The starting design was a nanobody set against a largely helical surface of a Nitrosopumilus output domain-containing protein from Candidatus Marsarchaeota group 2.

Target: MVLPLSEREAEIADCVDKVLTEVLGEFAKRAIMITMNEKGITPSDIVNQPDRFMDGLRSVFGSGAGVLEKAFIFEVCKRFRVDTRSVANLSFADLVKRMRNHSEG

Starting nanobody: QVQLVESGGGLVQAGGSLRLSCAASGFTSNIVASHWYRQAPGKEREWVAAIMHRTGLTHYADSVKGRFTISRDNAKNTVYLQMNSLKPEDTAVYYCNVLVADEEFRLSHYWGQGTQVTVSS

In silico complex, binder last:
């Protein structure tokens, strides 16, 4: 799949939104995102400042947020048809940076 | 009023097992996730395990994978930590933490007072 940068960014953000909804439910997702926004962390940070987004998520959700991070990585790989072995050991933030810089995984 | 009560701690020989319980009462809002943390004397508190209440998905610290199992009983509003193959380094006060989202989309973490686990060699 070859997408312009802006469309790739939208797809990455959608992956995160989908995972948060499926794992936590719409109600909890909204609460988490509102709380993160009060700390100055917005949905645009998913792609623009993914390290900052993940740090905020760990702060709000707790240290067990690793389950969410693993799910984000898996969903992005699925959406972009990336072999999960090729991104083994990458953080979500590293994967986002790679996907923004390349037309394939 | 919101209360979390841990129980099930105690003294056990290395290789033994314990089951911790965290009973939640007074919650009128959705529990998003439950966590177990532990703190050994002179150390920072360490995350151990988490369970997502909607999906039942679990996540563990590497130091406890394969030995500890987190689970829940929704009817009793109780979360458990089954600890097997215990080691002296598991000695700590174990704390339950519950993340709640209310109808106004406010997040709150609630903590129990902790239960002591001591594993002798």
């Amino acid at each position: 799949m070859v997408l312009p940068l802006s469309e790739r960014e939208a797809e990455i953000a959608d992956c995160v939104d989908k995972v948060l909804t499926e794992v936590l439910g719409e109600f909890a997702k909204r609460a988490i995102m509102i709380t993160m926004n009060e700390k100055g962390i917005t949905p645009s940070d998913i792609v623009n400042q993914p390290d900052r987004f993940m740090d905020g998520l760990r702060s709000v959700f707790g240290s067990g947020a690793g389950v969410l991070e693993k799910a984000f990585i898996f969903e992005v790989c699925k959406r972009f048809r990336v072999d999960t072995r090729s991104v083994a050991n990458l953080s979500f933030a590293d994967l986002v940076k790679r996907m923004r810089n390349h037309s394939e995984g | 009023q919101v209360q979390l009560v841990e129980s099930g701690g105690g003294l056990v020989q290395a290789g033994g097992s314990l089951r911790l319980s965290c009973a939640a009462s007074g919650f009128t809002s959705n529990i998003v996730a439950s966590h177990w943390y532990r703190q050994a004397p002179g150390k920072e508190r360490e995350w151990v395990a988490a369970i997502m209440h909607r999906t039942g998905l679990t996540h563990y610290a590497d130091s406890v994978k394969g030995r500890f199992t987190i689970s829940r009983d929704n009817a009793k509003n109780t979360v458990y930590l089954q600890m097997n193959s215990l080691k002296p380094e598991d000695t700590a006060v174990y704390y339950c933490n519950v993340l709640v989202a209310d109808e106004e989309f406010r997040l709150s973490h609630y903590w129990g007072q902790g239960t002591q686990v001591t594993v002798s060699s």

Numbering is sequential along each chain rather than by an antibody scheme, and residues are the binder's unless marked as the target's. CDR2 covered a hydrophobic patch around target V23 and V67, while CDR3 lay along the target helix running from F27 to T35. H109, H35 and the framework residue Y37 formed hydrogen bonds to the backbone of target V60, F61 and S63, respectively.

All structures and effects described here were predicted by a structural model and, though plausible, remain unverified by experiment. Each mutant was made from, and compared with, the best design so far, called the incumbent.

## Mutant 1: L57→H and D102→K

With L57→H in CDR2 and D102→K in CDR3, predicted affinity fell. L57 had rested on target V23 and V67, which the more polar histidine only grazed. Position 102 hardly reached target F27 in either form, so lost hydrophobic packing at 57 seemed the likelier cause.

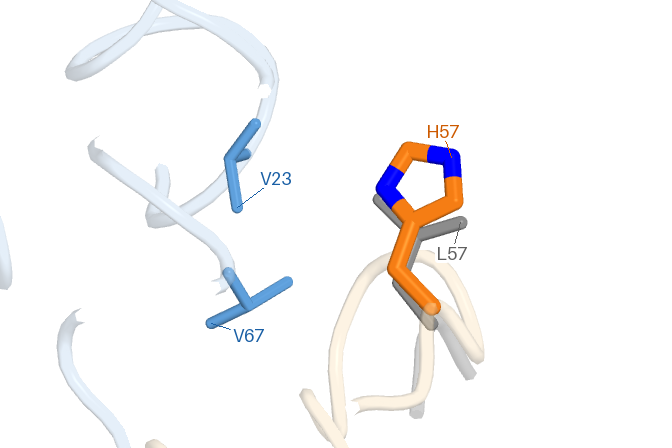
L57→H beside target V23 and V67, with the old side chain gray, the new one orange and target residues blue. In every panel, a dashed line is a polar contact in that particular model; the discussion ignores those that don't recur across predictions.

## Mutant 2: M52→S

The CDR2 mutation M52→S was predicted to destabilize the complex severely. Methionine had spanned target V23, F61 and V67, whereas the mutant could not be placed reliably. A short, polar serine probably left this hydrophobic patch unfilled.

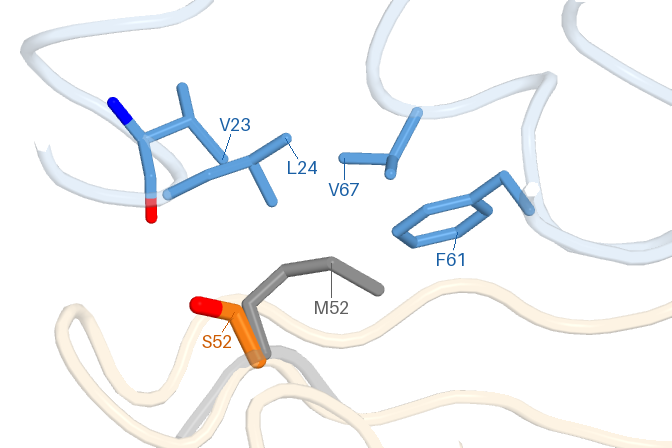
M52→S, overlaid on the incumbent's pose, with target V23, L24, F61 and V67.

## Mutant 3: M52→F and T55→G

Combining M52→F and T55→G in CDR2 lowered predicted affinity. Phenylalanine kept the methionine's partners and added target L24 and L68, but glycine nearly lost hold of target V23, and A33 and H35 stopped packing against target F61. Either the rigid ring or the missing side chain at 55 could have been responsible.

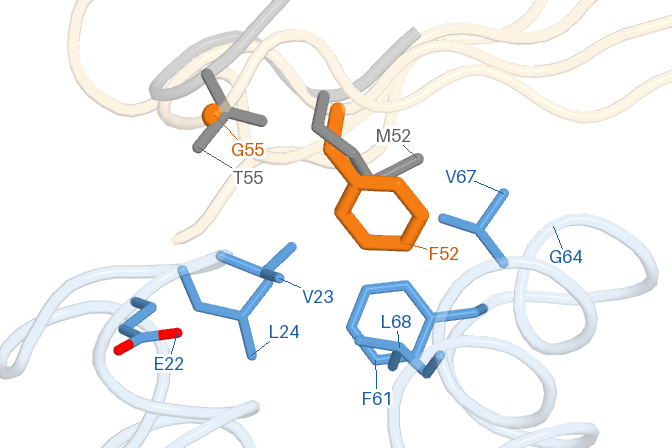
M52→F and T55→G among target V23, L24, F61, V67 and L68.

## Mutant 4: R54→N and H59→L

When CDR2 received R54→N and H59→L, predicted affinity fell steeply. R54 had lain across target V23, L24 and G25, and H59 against target G64, G66 and V67. No dependable arrangement emerged for the mutant, so its contacts could not explain the loss.

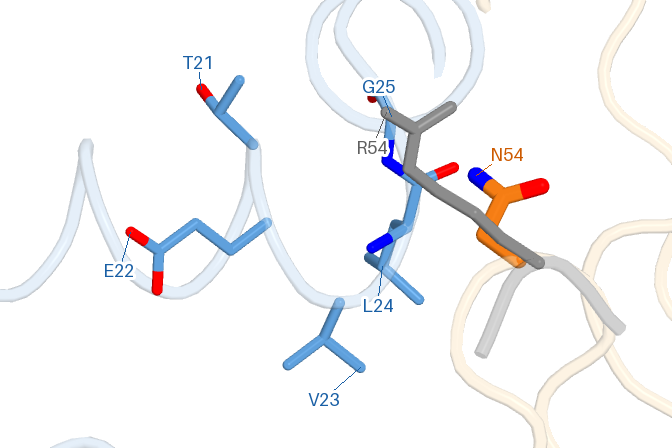
R54→N, overlaid on the incumbent's pose, beside target T21 through G25.

## Mutant 5: F105→G and H109→M

The CDR3 pair F105→G and H109→M was predicted to destabilize the complex greatly. Glycine removed a ring that had covered target F27, R30, A31 and I34, and methionine gave up the hydrogen bond to the backbone of target V60. Two likely anchors thus disappeared together.

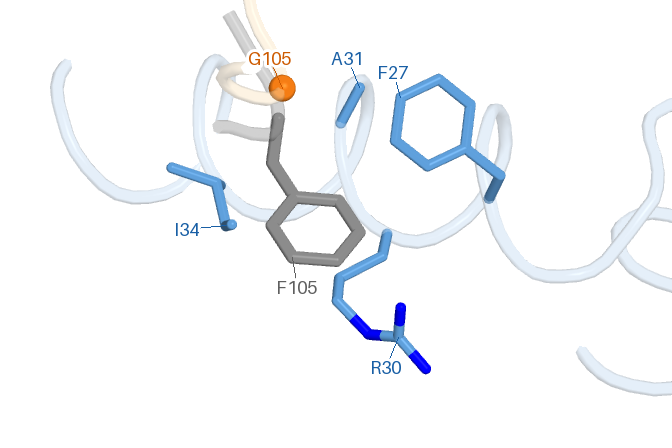
F105→G facing target F27, R30, A31 and I34.

## Mutant 6: T55→V

With T55→V alone in CDR2, predicted affinity rose. Both side chains sat against target V23, but valine has a methyl in place of threonine's hydroxyl, which probably suited this nonpolar neighbor. H35 and A50 also gained contact with target G64, although H35 lost its packing against target F61. This mutant became the incumbent.

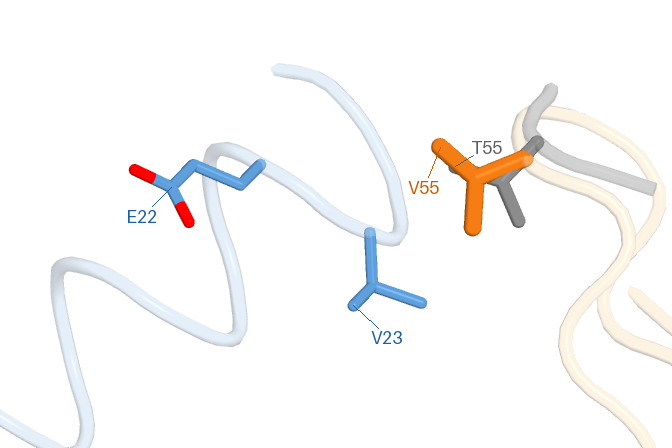
T55→V next to target E22 and V23.

## Mutant 7: A101→M

A101→M in CDR3 was predicted to destabilize the complex. Methionine reached beyond target F27 to target A28 and A31, but F105 lost target I34 and L107 lost target T35. The long side chain apparently made its contacts at its neighbors' expense.

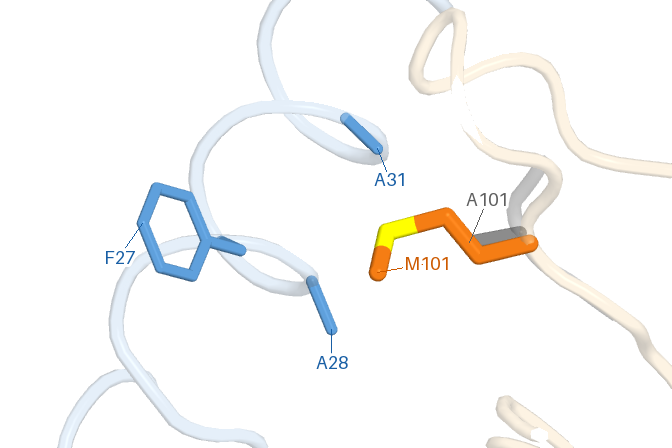
A101→M against target F27, A28 and A31.

## Mutant 8: H109→W

After H109→W in CDR3, predicted affinity fell. Tryptophan kept the hydrogen bond to the backbone of target V60 and added packing there, but H35, Y37 and A50 lost packing against target G62, S63 and G64, respectively. The larger ring may have eased the binder away from this stretch.

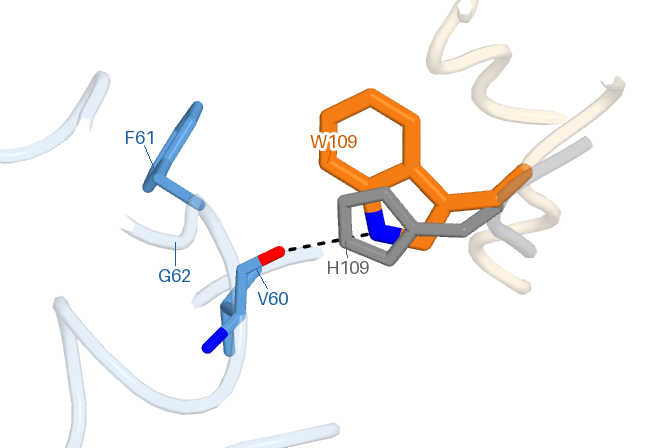
H109→W beside target V60, F61 and G62.

## Mutant 9: H35→V and R54→I

Together, H35→V in CDR1 and R54→I in CDR2 sent predicted affinity sharply down. In the incumbent, H35 had hydrogen-bonded to the backbone of target F61, and R54 to that of target E22. The aliphatic replacements lost both bonds and much of the packing, and Y37, W47 and A50 also shed contacts around target S63 and G64.

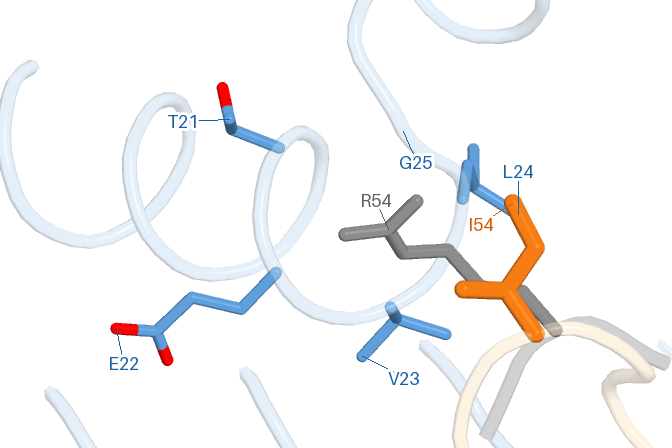
R54→I alongside target T21 through G25.

## Mutant 10: H59→Y and H109→W

Pairing H59→Y with H109→W was predicted to destabilize the complex. Tyrosine kept the histidine's contacts with target G66, V67 and K70, whereas tryptophan this time lacked the bond to target V60. Since H109→W had been unfavorable alone, little could be inferred about the tyrosine.

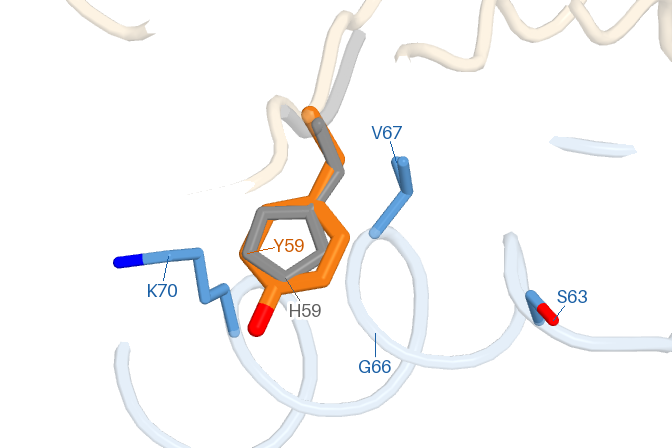
H59→Y near target S63, G66, V67 and K70.

## Mutant 11: A33→I and A101→V

With A33→I in CDR1 and A101→V in CDR3, predicted affinity rose. Isoleucine retained target F61 and reached target G64, while valine stayed on target F27 without the losses at F105 and L107 seen with methionine. M52 gained target L24, and V32 lost target A28. Modest hydrophobic enlargement plausibly tightened the fit, though neither mutation was tested alone. Both were carried forward.

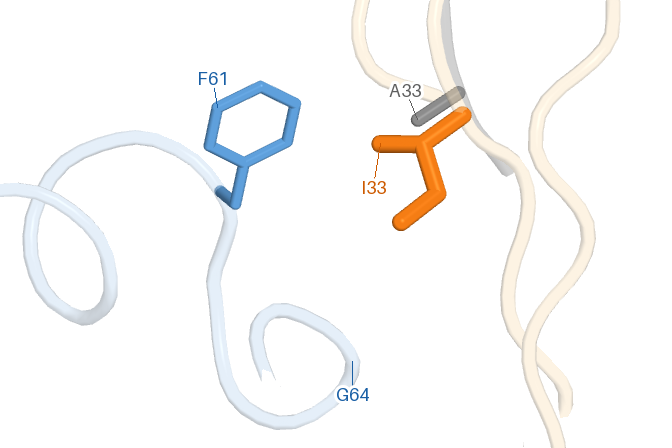
A33→I with target F61 and G64.

## Mutant 12: L99→K and F105→Y

L99→K and F105→Y, both in CDR3, were predicted to destabilize the complex strongly. Tyrosine preserved the ring's contacts and added a hydrogen bond to target R30. Lysine, like leucine, lay against target V60 and F61, but it brought an unpaired charge to a nonpolar site, the more probable liability. Y37 also lost its hydrogen bonds to target S63.

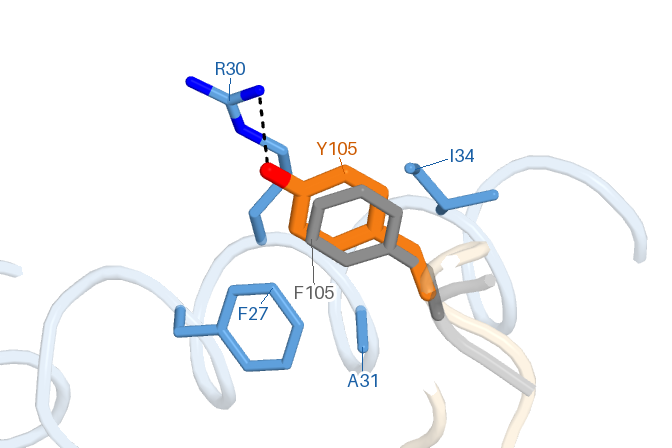
F105→Y along target F27, R30, A31 and I34.

## Mutant 13: H59→D and F105→Y

The combination of H59→D and F105→Y was predicted to stabilize the complex. Aspartate gave up target G66 but formed a salt bridge with target K70, perhaps offsetting the like charge of binder K65, now close by. Tyrosine again hydrogen-bonded to target R30. Their contributions could not be separated, but tolerance of Y105 here pointed to L99→K as the previous mutant's problem. D59 and Y105 entered the incumbent.

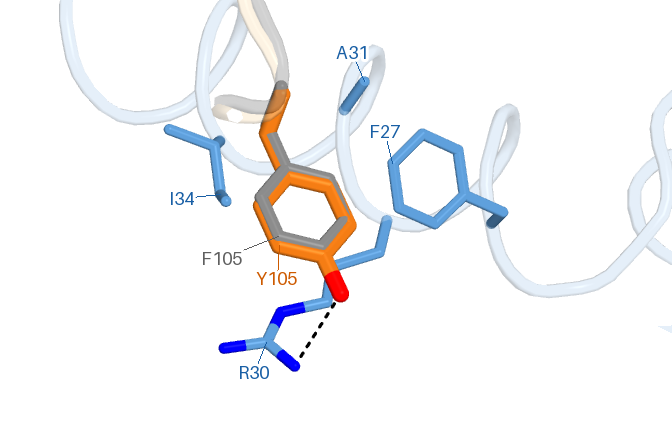
F105→Y opposite target F27, R30, A31 and I34.

## Mutant 14: R54→Y and D59→Y

R54→Y with D59→Y caused a large fall in predicted affinity. Both rings packed against the target, but the hydrogen bond to the backbone of target E22 and the salt bridge to target K70 were gone. Added packing seemed a poor substitute for these polar links.

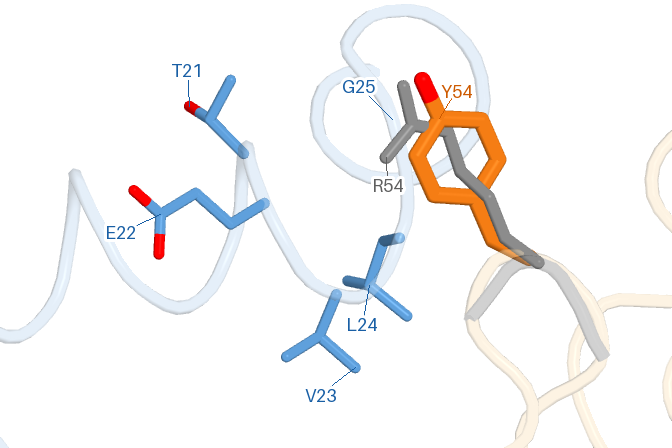
R54→Y beside target T21 through G25.

## Mutant 15: Y105→E and H109→Y

When Y105→E and H109→Y were introduced in CDR3, predicted affinity fell. Glutamate made a salt bridge with target R30 but lost target I34. Y109 hydrogen-bonded to the backbone of target V60 and F61, yet Y37 lost its bonds to target S63. Removing the ring at 105, enlarging the one at 109, or both may have outweighed the new bonds.

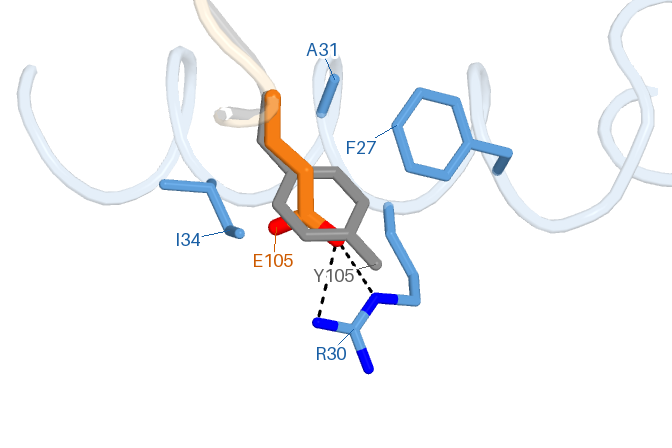
Y105→E facing target F27, R30, A31 and I34.

## Mutant 16: D102→N

The CDR3 mutation D102→N left predicted affinity essentially unchanged. Both side chains merely brushed target F27, suggesting that the negative charge mattered little there. The incumbent was retained.

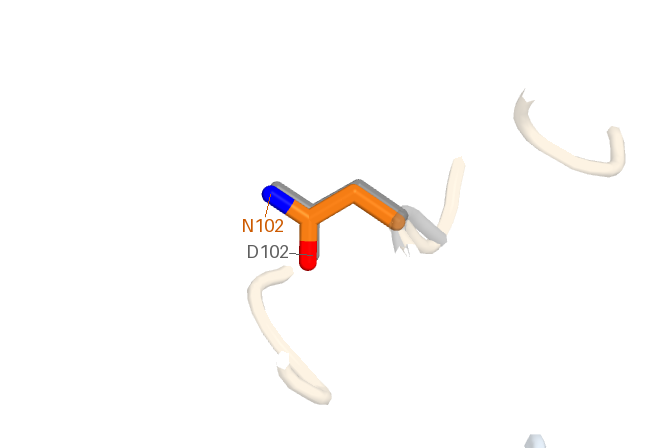
D102→N, with no target residue near enough to be drawn.

## What the target favored

The best design carried A33→I, T55→V, H59→D, A101→V and F105→Y. Its predicted affinity was far above that of the starting nanobody, and its interface was modelled with confidence.

Final nanobody: QVQLVESGGGLVQAGGSLRLSCAASGFTSNIVISHWYRQAPGKEREWVAAIMHRVGLTDYADSVKGRFTISRDNAKNTVYLQMNSLKPEDTAVYYCNVLVVDEEYRLSHYWGQGTQVTVSS

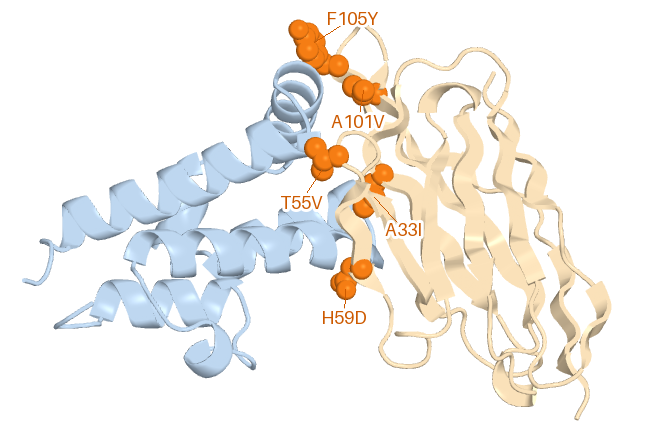
The whole final complex, with the target pale blue, the binder pale orange and the side chains changed from the start as orange spheres.

The predictions favored hydrophobic side chains of moderate size over the target's nonpolar patches: M52, V55 and L57 around target V23, L24 and V67, and I33 and L99 on target F61. Along the target helix from F27 to T35, they favored a compact residue at 101, an aromatic ring at 105 and retention of L107, which was never varied.

Polar groups were favored where they had specific partners. H35, Y37 and H109 hydrogen-bonded to the target backbone from V60 to G64, with framework W47 packed alongside. R54 reached the backbone of target E22, and D59 paired with target K70.

The clearest things to avoid, each predicted to be unfavorable alone, were a small polar residue at 52, a long one at 101 and a bulky one at 109. Paired mutations argued less directly against a charge at 99, losing the ring at 105, and trading the polar links at 35, 54 and 59 for packing. Extra contacts at one position were no guarantee of higher predicted affinity, particularly when neighboring residues lost theirs.